# Side chains at the interface of a minibinder and a Myb/SANT-like protein

The target is a Myb/SANT-like domain-containing protein from Rhododendron.

Target sequence: MASRPPPRHNWVQAEEILLISVLKSMVESQLWTTRSGHFRPSYLSYLKRIMDSDFPNAAIEEWHIEAKVKKWRRTCFIIVDLLDRPGFEWDASQNMVVAEDDVWTAFLQVNRQARVARDVQFPMLDDWRVCFIPPPDEPEE

Starting binder sequence: SLEEKRRRFERLAEELAGVDPGEDAREIRARLERAMVEFFRALKEEYMGDDPDPDVPPDVKREQFEAHQRYRDAFRRFMERKRAAQ

A model of the two together, with the target as the first chain:
Amino acid sequence: MASRPPPRHNWVQAEEILLISVLKSMVESQLWTTRSGHFRPSYLSYLKRIMDSDFPNAAIEEWHIEAKVKKWRRTCFIIVDLLDRPGFEWDASQNMVVAEDDVWTAFLQVNRQARVARDVQFPMLDDWRVCFIPPPDEPEE
Amino acid sequence: SLEEKRRRFERLAEELAGVDPGEDAREIRARLERAMVEFFRALKEEYMGDDPDPDVPPDVKREQFEAHQRYRDAFRRFMERKRAAQ
């Protein structure tokens, strides 16, 4: 008899702060990323070991961690793409992407996925950039 | 060397756990993280520098886990002192 997988994990701020902190150290040290930018195979089990140590009653599994990291990465790419476009700017005091309503309306007609960034604060964007945006290669002169 | 970076991180963790509780918690955390990352880069260089192996060796995982625990303990001790001073 098969059972359904458990429900999604309800992440609290302390868990997210720890997770992003460890993930940053894994990327910045270059220990856990390949040259192509993929994480090495055991990275989820390592993250789970850390999460279990600090939050032993949270029942956080590897697939909870993977889902969270993938959502962060996707959202990061959406925000970075928005900020490269005319009319969208970063408001550092609010940690928010800002633009006029008509700029939002026009862009959401061609990219509805960007609505996840409208009127939402992203205090972890700098951390996400460290984790998900590859550093530039040495420039060719 | 790796041993020099390990000792520097370990000393800094003890030092910053005991600094003036009026210090900015974000700055203390950033200093701890930077020293820990420098130690982790030395681990990579010592054990993985020439190796295209797709995974992290068990001894490196152990060293990294222990360092994360030391970082967390140091920052927790600083924050407890900070809260008690308020």
């Amino acid at each position: 008899m098969a059972s359904r997988p458990p429900p999604r994990h309800n992440w609290v701020q302390a868990e997210e702060i720890l997770l992003i902190s460890v993930l940053k150290s894994m990327v910045e040290s270059q220990l856990w990323t390949t040259r192509s930018g993929h994480f090495r195979p055991s990275y989820l089990s390592y993250l789970k070991r850390i999460m279990d140590s600090d939050f032993p009653n949270a029942a956080i599994e590897e697939w909870h961690i993977e889902a969270k990291v993938k959502k962060w990465r996707r959202t990061c790419f959406i925000i970075v793409d928005l900020l490269d476009r005319p009319g969208f700017e970063w408001d550092a005091s609010q940690n928010m992407v800002v633009a006029e309503d008509d700029v939002w309306t026009a862009f959401l007609q061609v990219n509805r996925q960007a609505r996840v960034a409208r009127d939402v604060q992203f205090p972890m964007l700098d951390d996400w950039r460290v984790c998900f945006i590859p550093p530039p290669d040495e420039p060719e002169e | 060397s790796l041993e020099e970076k390990r000792r520097r991180f370990e000393r800094l963790a003890e030092e910053l756990a005991g600094v003036d509780p009026g210090e900015d918690a974000r700055e203390i955390r950033a200093r701890l993280e930077r020293a820990m990352v420098e130690f982790f880069r030395a681990l990579k260089e010592e054990y993985m520098g020439d190796d295209p192996d797709p995974d992290v060796p068990p001894d490196v995982k152990r060293e990294q886990f222990e360092a994360h625990q030391r970082y967390r303990d140091a920052f927790r001790r600083f924050m407890e002192r900070k809260r008690a001073a308020q």

All structures and effects on binding described here were predicted by computation, and none was measured.

## The binder's second and third helices

The variant combining V37S, P54D, V60E and R72K was predicted to leave the binder far less able to bind. In the starting design, V37 in helix 2 lay against the target's S25 and E28, and P54 in the following loop grazed the target's R40. In helix 3, V60 covered the target's L31, while R72 touched its L18 and formed a salt bridge with its D54. The variant had no reliable pose. Making nonpolar contacts polar may have been costly, but no single replacement could be blamed.

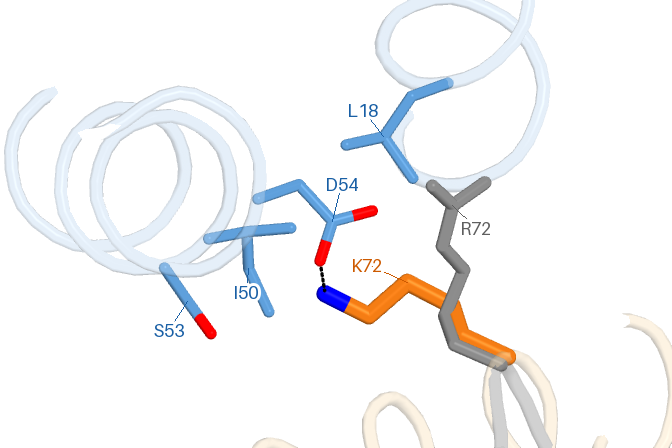
R72K near the target's L18, I50, S53 and D54, with the old side chain gray, the new one orange and target residues blue. Here and below, any dashes link polar atoms that lie close in one sampled model; the description keeps to bonds found in a majority of the models.

Together, K44L, M48F, Q64E and Q69R seemed to hurt predicted binding severely. In helix 2, K44 had rested on the target's Q30 and L31, and M48 on its R40. In helix 3, Q64 had hydrogen-bonded to the target's W32 and Y46, and Q69 to its S53. These replacements altered charge and shape along both helices, and the binder could not be placed with confidence. The starting design remained the running best.

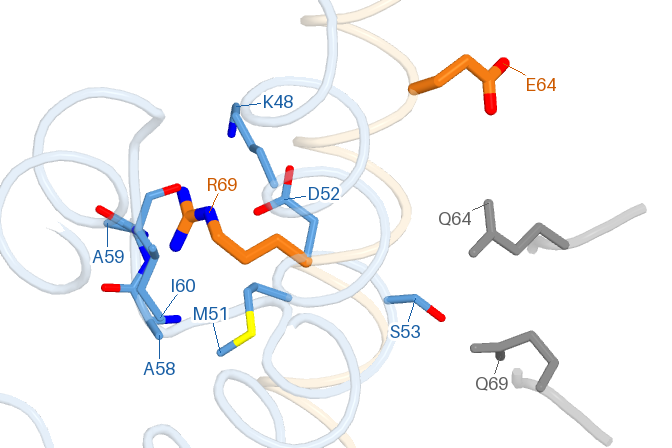
Q64E and Q69R, laid onto the earlier design's pose, with target residues including K48, M51, D52 and S53.

## Helix 2 along the target's S21 to L31

Due to V37S alone, the modelled interaction was undermined. Valine had fitted against the target's S25 and E28, whereas serine only brushed E28. Even polar residues offer carbon surface to pack against, and the smaller serine probably covered too little of it.

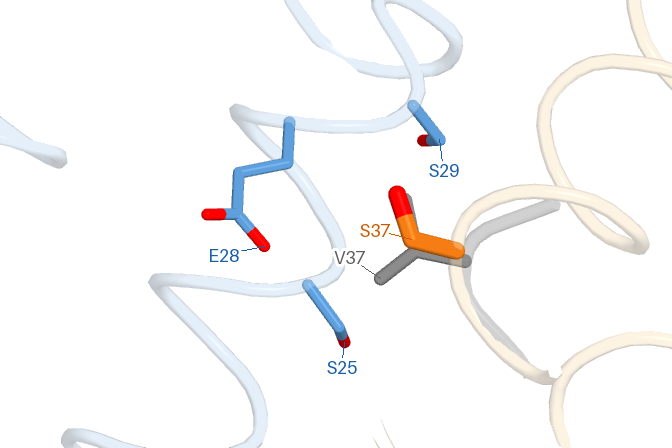
V37S beside the target's S25, E28 and S29.

The E33Q variant was expected to bind about as well as the running best and was not kept. In helix 2, the binder's glutamate had hydrogen-bonded to the target's S21, which glutamine scarcely reached. Neither that bond nor the charge appeared important.

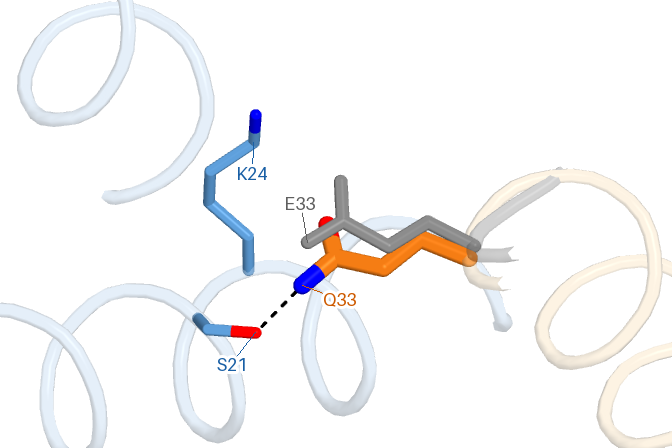
E33Q near the target's S21 and K24.

K44E seemed to hurt binding in the prediction. Glutamate lay against the target's Q30 and L31 just as lysine had, although the target's L31 lost contact with the binder's F40 and gained it with Q64. The charge reversal may have mattered, but the contacts gave no clear explanation.

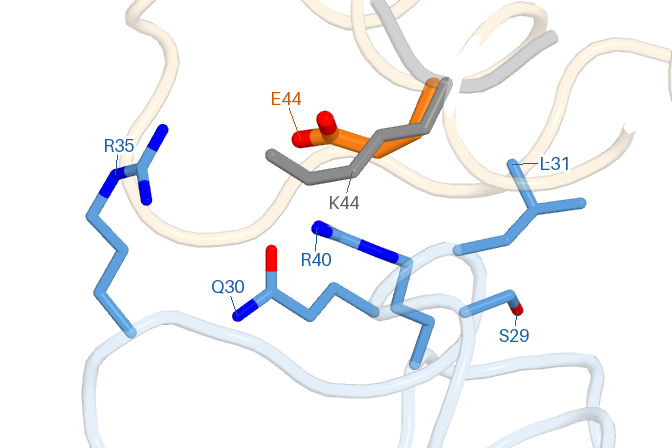
K44E among the target's S29, Q30, L31, R35 and R40.

With R41P and K61H, the computed interaction was weakened. R41 in helix 2 had hydrogen-bonded to the backbone of the target's E28 and touched its S29. Proline made no lasting contact, and the binder's V37 also lost its packing, consistent with proline distorting the helix. In helix 3, histidine at 61 stayed on the target's W32, added contact with Y46 and traded a hydrogen bond to S42 for one to R49. The two effects could not be separated.

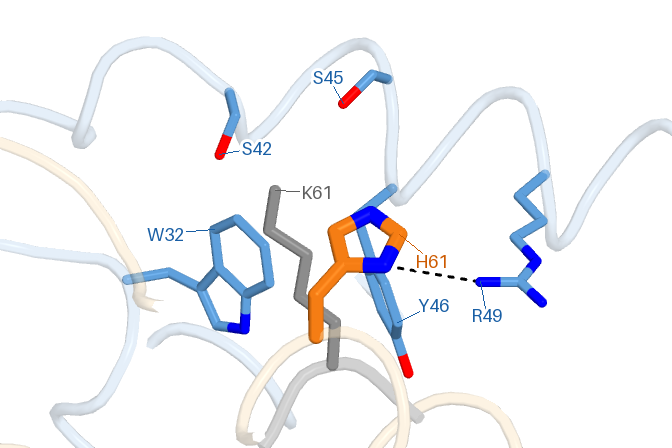
K61H with the target's W32, S42, S45, Y46 and R49.

## Helix 3 along the target's Y46 to D54

The variant with M36F and H68I was predicted to be much less able to bind. M36 in helix 2 had only skimmed the target's S25, but H68 in helix 3 had hydrogen-bonded to its S25 and Y46 and packed against Y46 and I50. No dependable pose emerged. Isoleucine cannot form those bonds and phenylalanine may have crowded the interface, so either could have contributed.

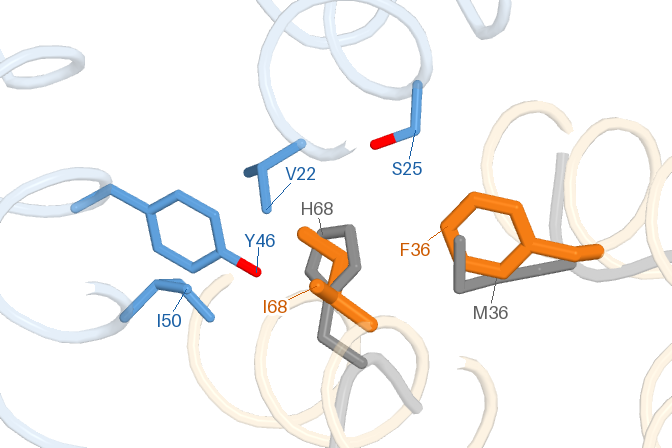
H68I and M36F, laid onto the earlier design's pose, with the target's V22, S25, Y46 and I50.

F65D with R72S seemed to do great harm to predicted binding. The binder's F65 ring had spread over the target's R49, I50 and S53, while aspartate kept only R49, forming a salt bridge with it. Serine at 72 lost the contact with the target's L18 and the salt bridge to its D54. The new charge pair evidently could not make up for what the two large side chains had supplied.

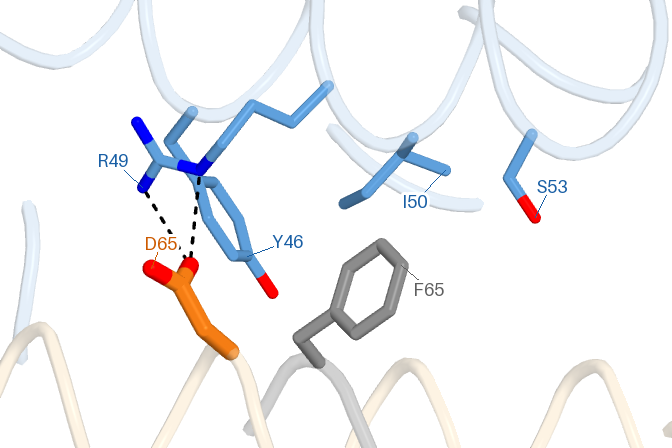
F65D facing the target's Y46, R49, I50 and S53.

## Helix 1 and the loop between helices 2 and 3

Due to R7E and D51N, the modelled interaction was reinforced, and this variant became the running best. Neither position 7 in helix 1 nor position 51 in the loop touched the target consistently, before or after, so the contacts did not explain the gain.

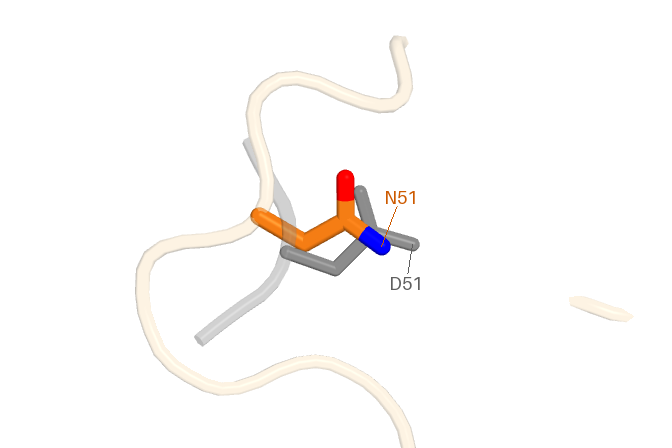
D51N, with no target residue close enough to be drawn.

The variant carrying D55N and V56W was expected to bind far more poorly. In the binder's loop, D55 had nestled against the target's P41 and S42, hydrogen-bonding to the backbone and side chain of S42, while V56 touched the target's W32. The variant found no convincing pose. Asparagine is a weaker hydrogen-bond acceptor than aspartate, and tryptophan may have been too large for the space.

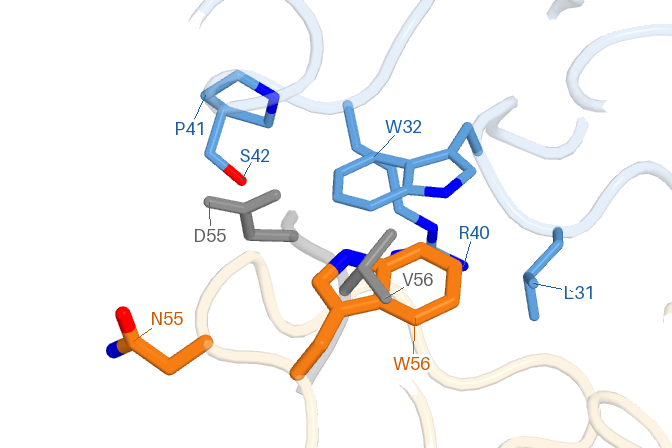
V56W and D55N near the target's L31, W32, R40, P41 and S42.

R41I, D55G, V56L and Q69N together seemed very damaging to computed binding, and again no pose could be trusted. Isoleucine at 41 could not offer arginine's hydrogen bond to the target's E28, and glycine at 55 had no side chain for the target's S42. Positions 56 and 69 also changed size. The shared loss of D55 in this variant and the previous one suggested a role for it without proving one.

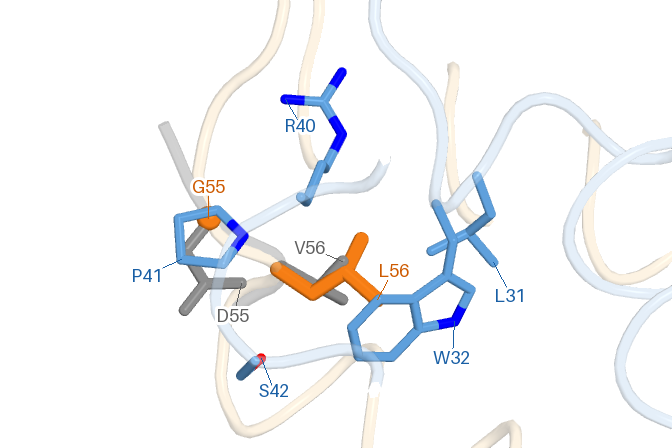
D55G and V56L, laid onto the earlier design's pose, with the target's L31, W32, R40, P41 and S42.

## Helices 2 and 3 around the target's L31, W32 and R49

With F40A, the predicted interaction was strengthened, and the replacement was carried forward. In the running best, this helix 2 phenylalanine had pressed on the target's S25 and S29, whereas alanine only grazed its S29 and L31. The binder's E33 regained a hydrogen bond to the target's S21 and H68 gained one to its D54, while Q64 lost its backbone bond with the target's Y46. Removing the ring may have let the helices settle more comfortably, so more contact at one position is not always better.

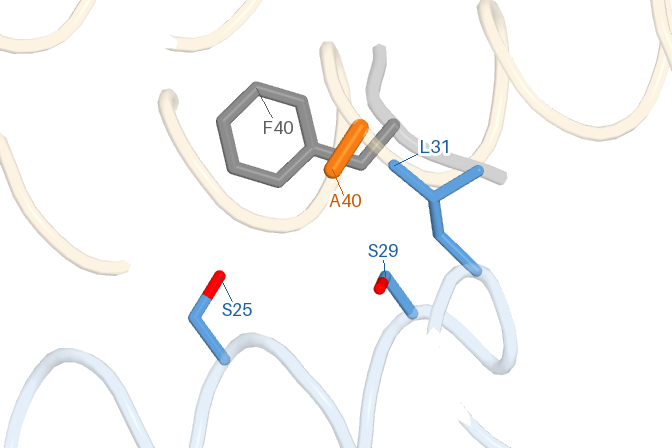
F40A opposite the target's S25, S29 and L31.

The R62D variant was predicted to leave the binder about as able to bind, and the running best stood. Arginine in helix 3 had made no persistent contact, and aspartate formed a salt bridge with the target's R49. Exposed salt bridges often yield little because both charges already interact well with water, which may have applied here.

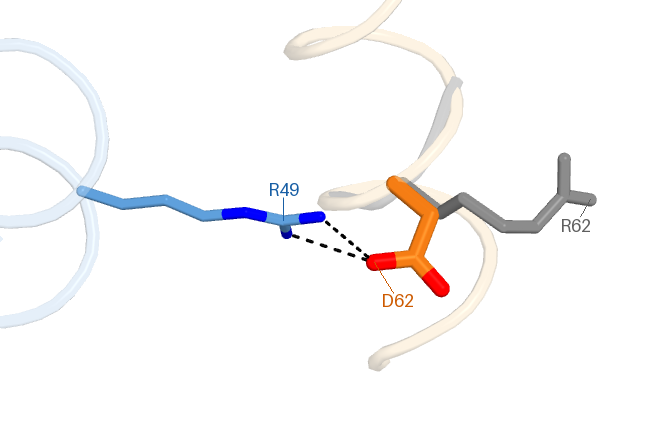
R62D beside the target's R49.

R26K with Q64M seemed not to matter for modelled binding, and neither was retained. Position 26 in helix 2 stayed clear of the target. Methionine at 64 gave up glutamine's hydrogen bond to the target's W32 but packed against L31 and W32, with a backbone bond to Y46. Nonpolar packing may have substituted for the polar contact, although the binder's E33 and H68 also changed partners.

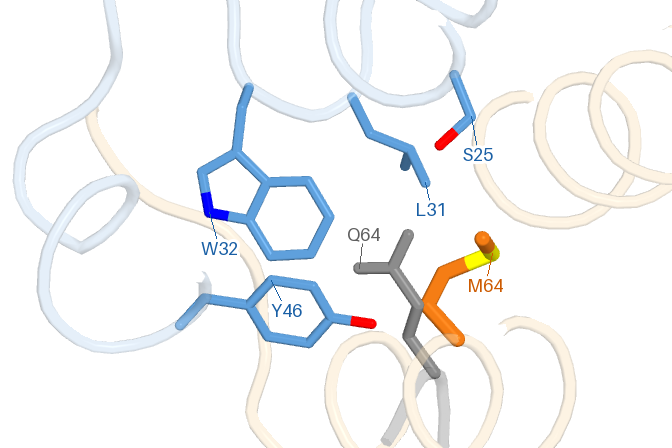
Q64M among the target's S25, L31, W32 and Y46.

Due to K61L, the computed interaction was undermined. Lysine had lain on the target's W32 and hydrogen-bonded to its S42, while leucine packed against W32, Y46 and R49. Several hydrogen bonds elsewhere disappeared, including that from the binder's Q64 to the target's W32. A branched, nonpolar side chain may have fitted this partly polar site poorly and shifted its neighbors.

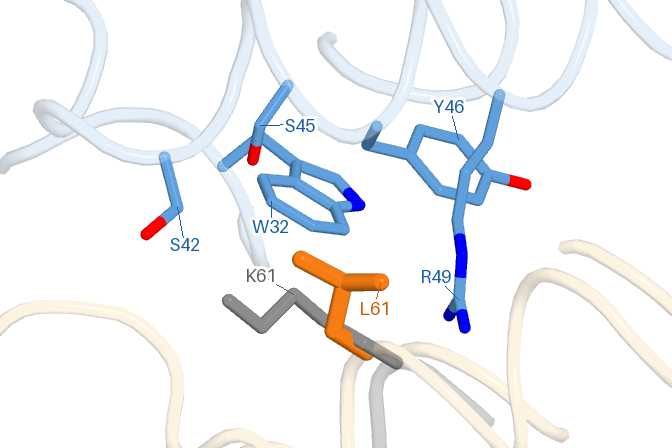
K61L with the target's W32, S42, S45, Y46 and R49.

The variant with K44N and F65K was expected to be far less able to bind and had no well-defined pose. Asparagine shortened the side chain that had reached the target's Q30 and L31. Lysine replaced the ring that had covered the target's Y46, R49, I50 and S53, plausibly putting like charges together at R49. As with F65D, a charged residue at 65 accompanied a large loss, though neither was tested alone.

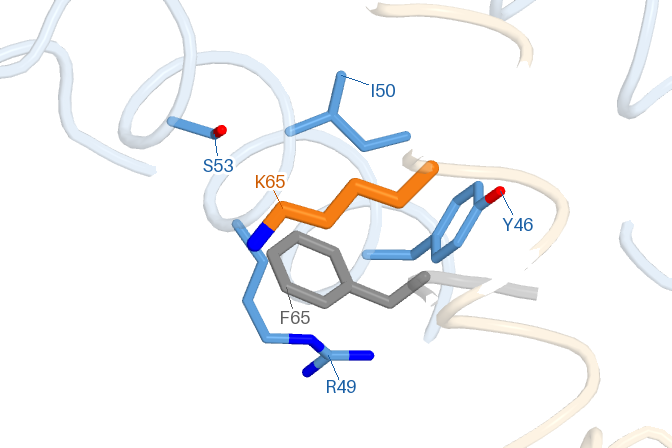
F65K facing the target's Y46, R49, I50 and S53.

R29A, E33P, M36D and R41N, all in helix 2, seemed to hurt predicted binding badly. R29 and M36 had only brushed the target's I17 and S25, while E33 and R41 had hydrogen-bonded to its S21 and E28. The binder's placement became uncertain. Since E33Q had been tolerated, helix disruption by proline or the loss of R41 was a likelier cause than the missing S21 bond.

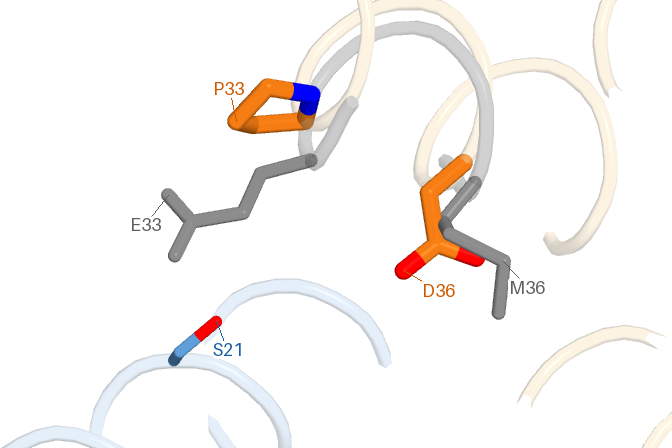
E33P and M36D, laid onto the earlier design's pose, near the target's S21.

With P54I, K61Q, R62D and Q69V, the modelled interaction was reinforced, giving a new running best. Isoleucine at 54 preserved the loop's backbone hydrogen bond with the target's R40, and valine at 69 only grazed the target's S53, as glutamine had by then. Aspartate at 62 again paired with the target's R49, and the binder's R72 left the target's L18 and gained hydrogen bonds to its S53. Glutamine at 61 stayed on the target's W32 without bonding to S42, so losing that bond probably did not by itself explain K61L. No single replacement could be credited, and R62D alone had made little difference.

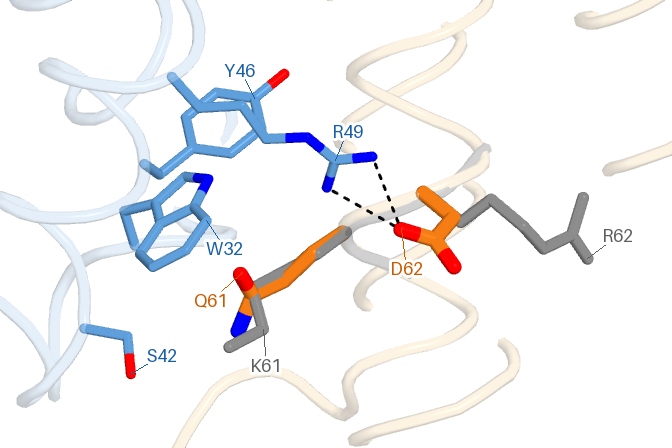
K61Q and R62D with the target's W32, S42, Y46 and R49.

## The whole interface

The best design overall carried R7E, F40A, D51N, P54I, K61Q, R62D and Q69V. It was predicted to bind far better than the starting design, with a confidently modelled interface.

Final binder sequence: SLEEKRERFERLAEELAGVDPGEDAREIRARLERAMVEFARALKEEYMGDNPDIDVPPDVQDEQFEAHVRYRDAFRRFMERKRAAQ

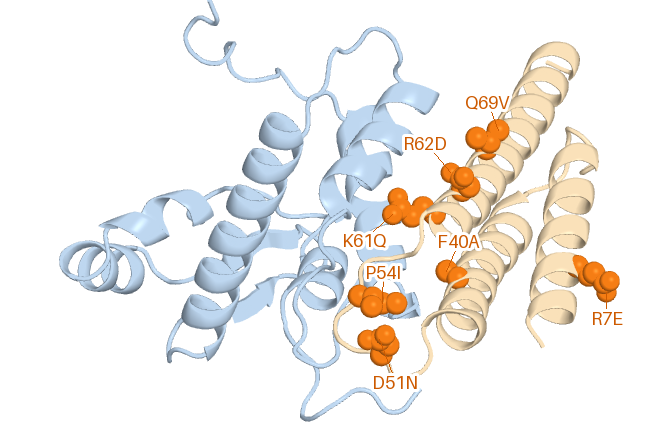
The final complex, with the target pale blue, the binder pale orange and the side chains that differ from the start shown as orange spheres.

The predictions favored a binder that meets this target with two helices and the loop between them. In helix 2, single replacements supported valine over serine at 37 against the target's S25 and E28, a small side chain at 40, and lysine over glutamate at 44 beside the target's Q30 and L31. In helix 3, position 61 did well with lysine or glutamine on the target's W32, and 64 accepted glutamine or methionine.

Other preferences were less certain because they rested on combined replacements. The best design kept R41 for the backbone of the target's E28, D55 for its S42, and compact valines at 56 and 60 around its L31 and W32. It also kept an aromatic ring at 65 over the target's Y46, R49 and I50, with H68 and R72 as polar partners for the target's D54.

The predictions argued against prolines within helix 2, leucine at 61, a charge at 65 and changing D55 and V56 together. They gave no reason to trade broad packing for an exposed salt bridge.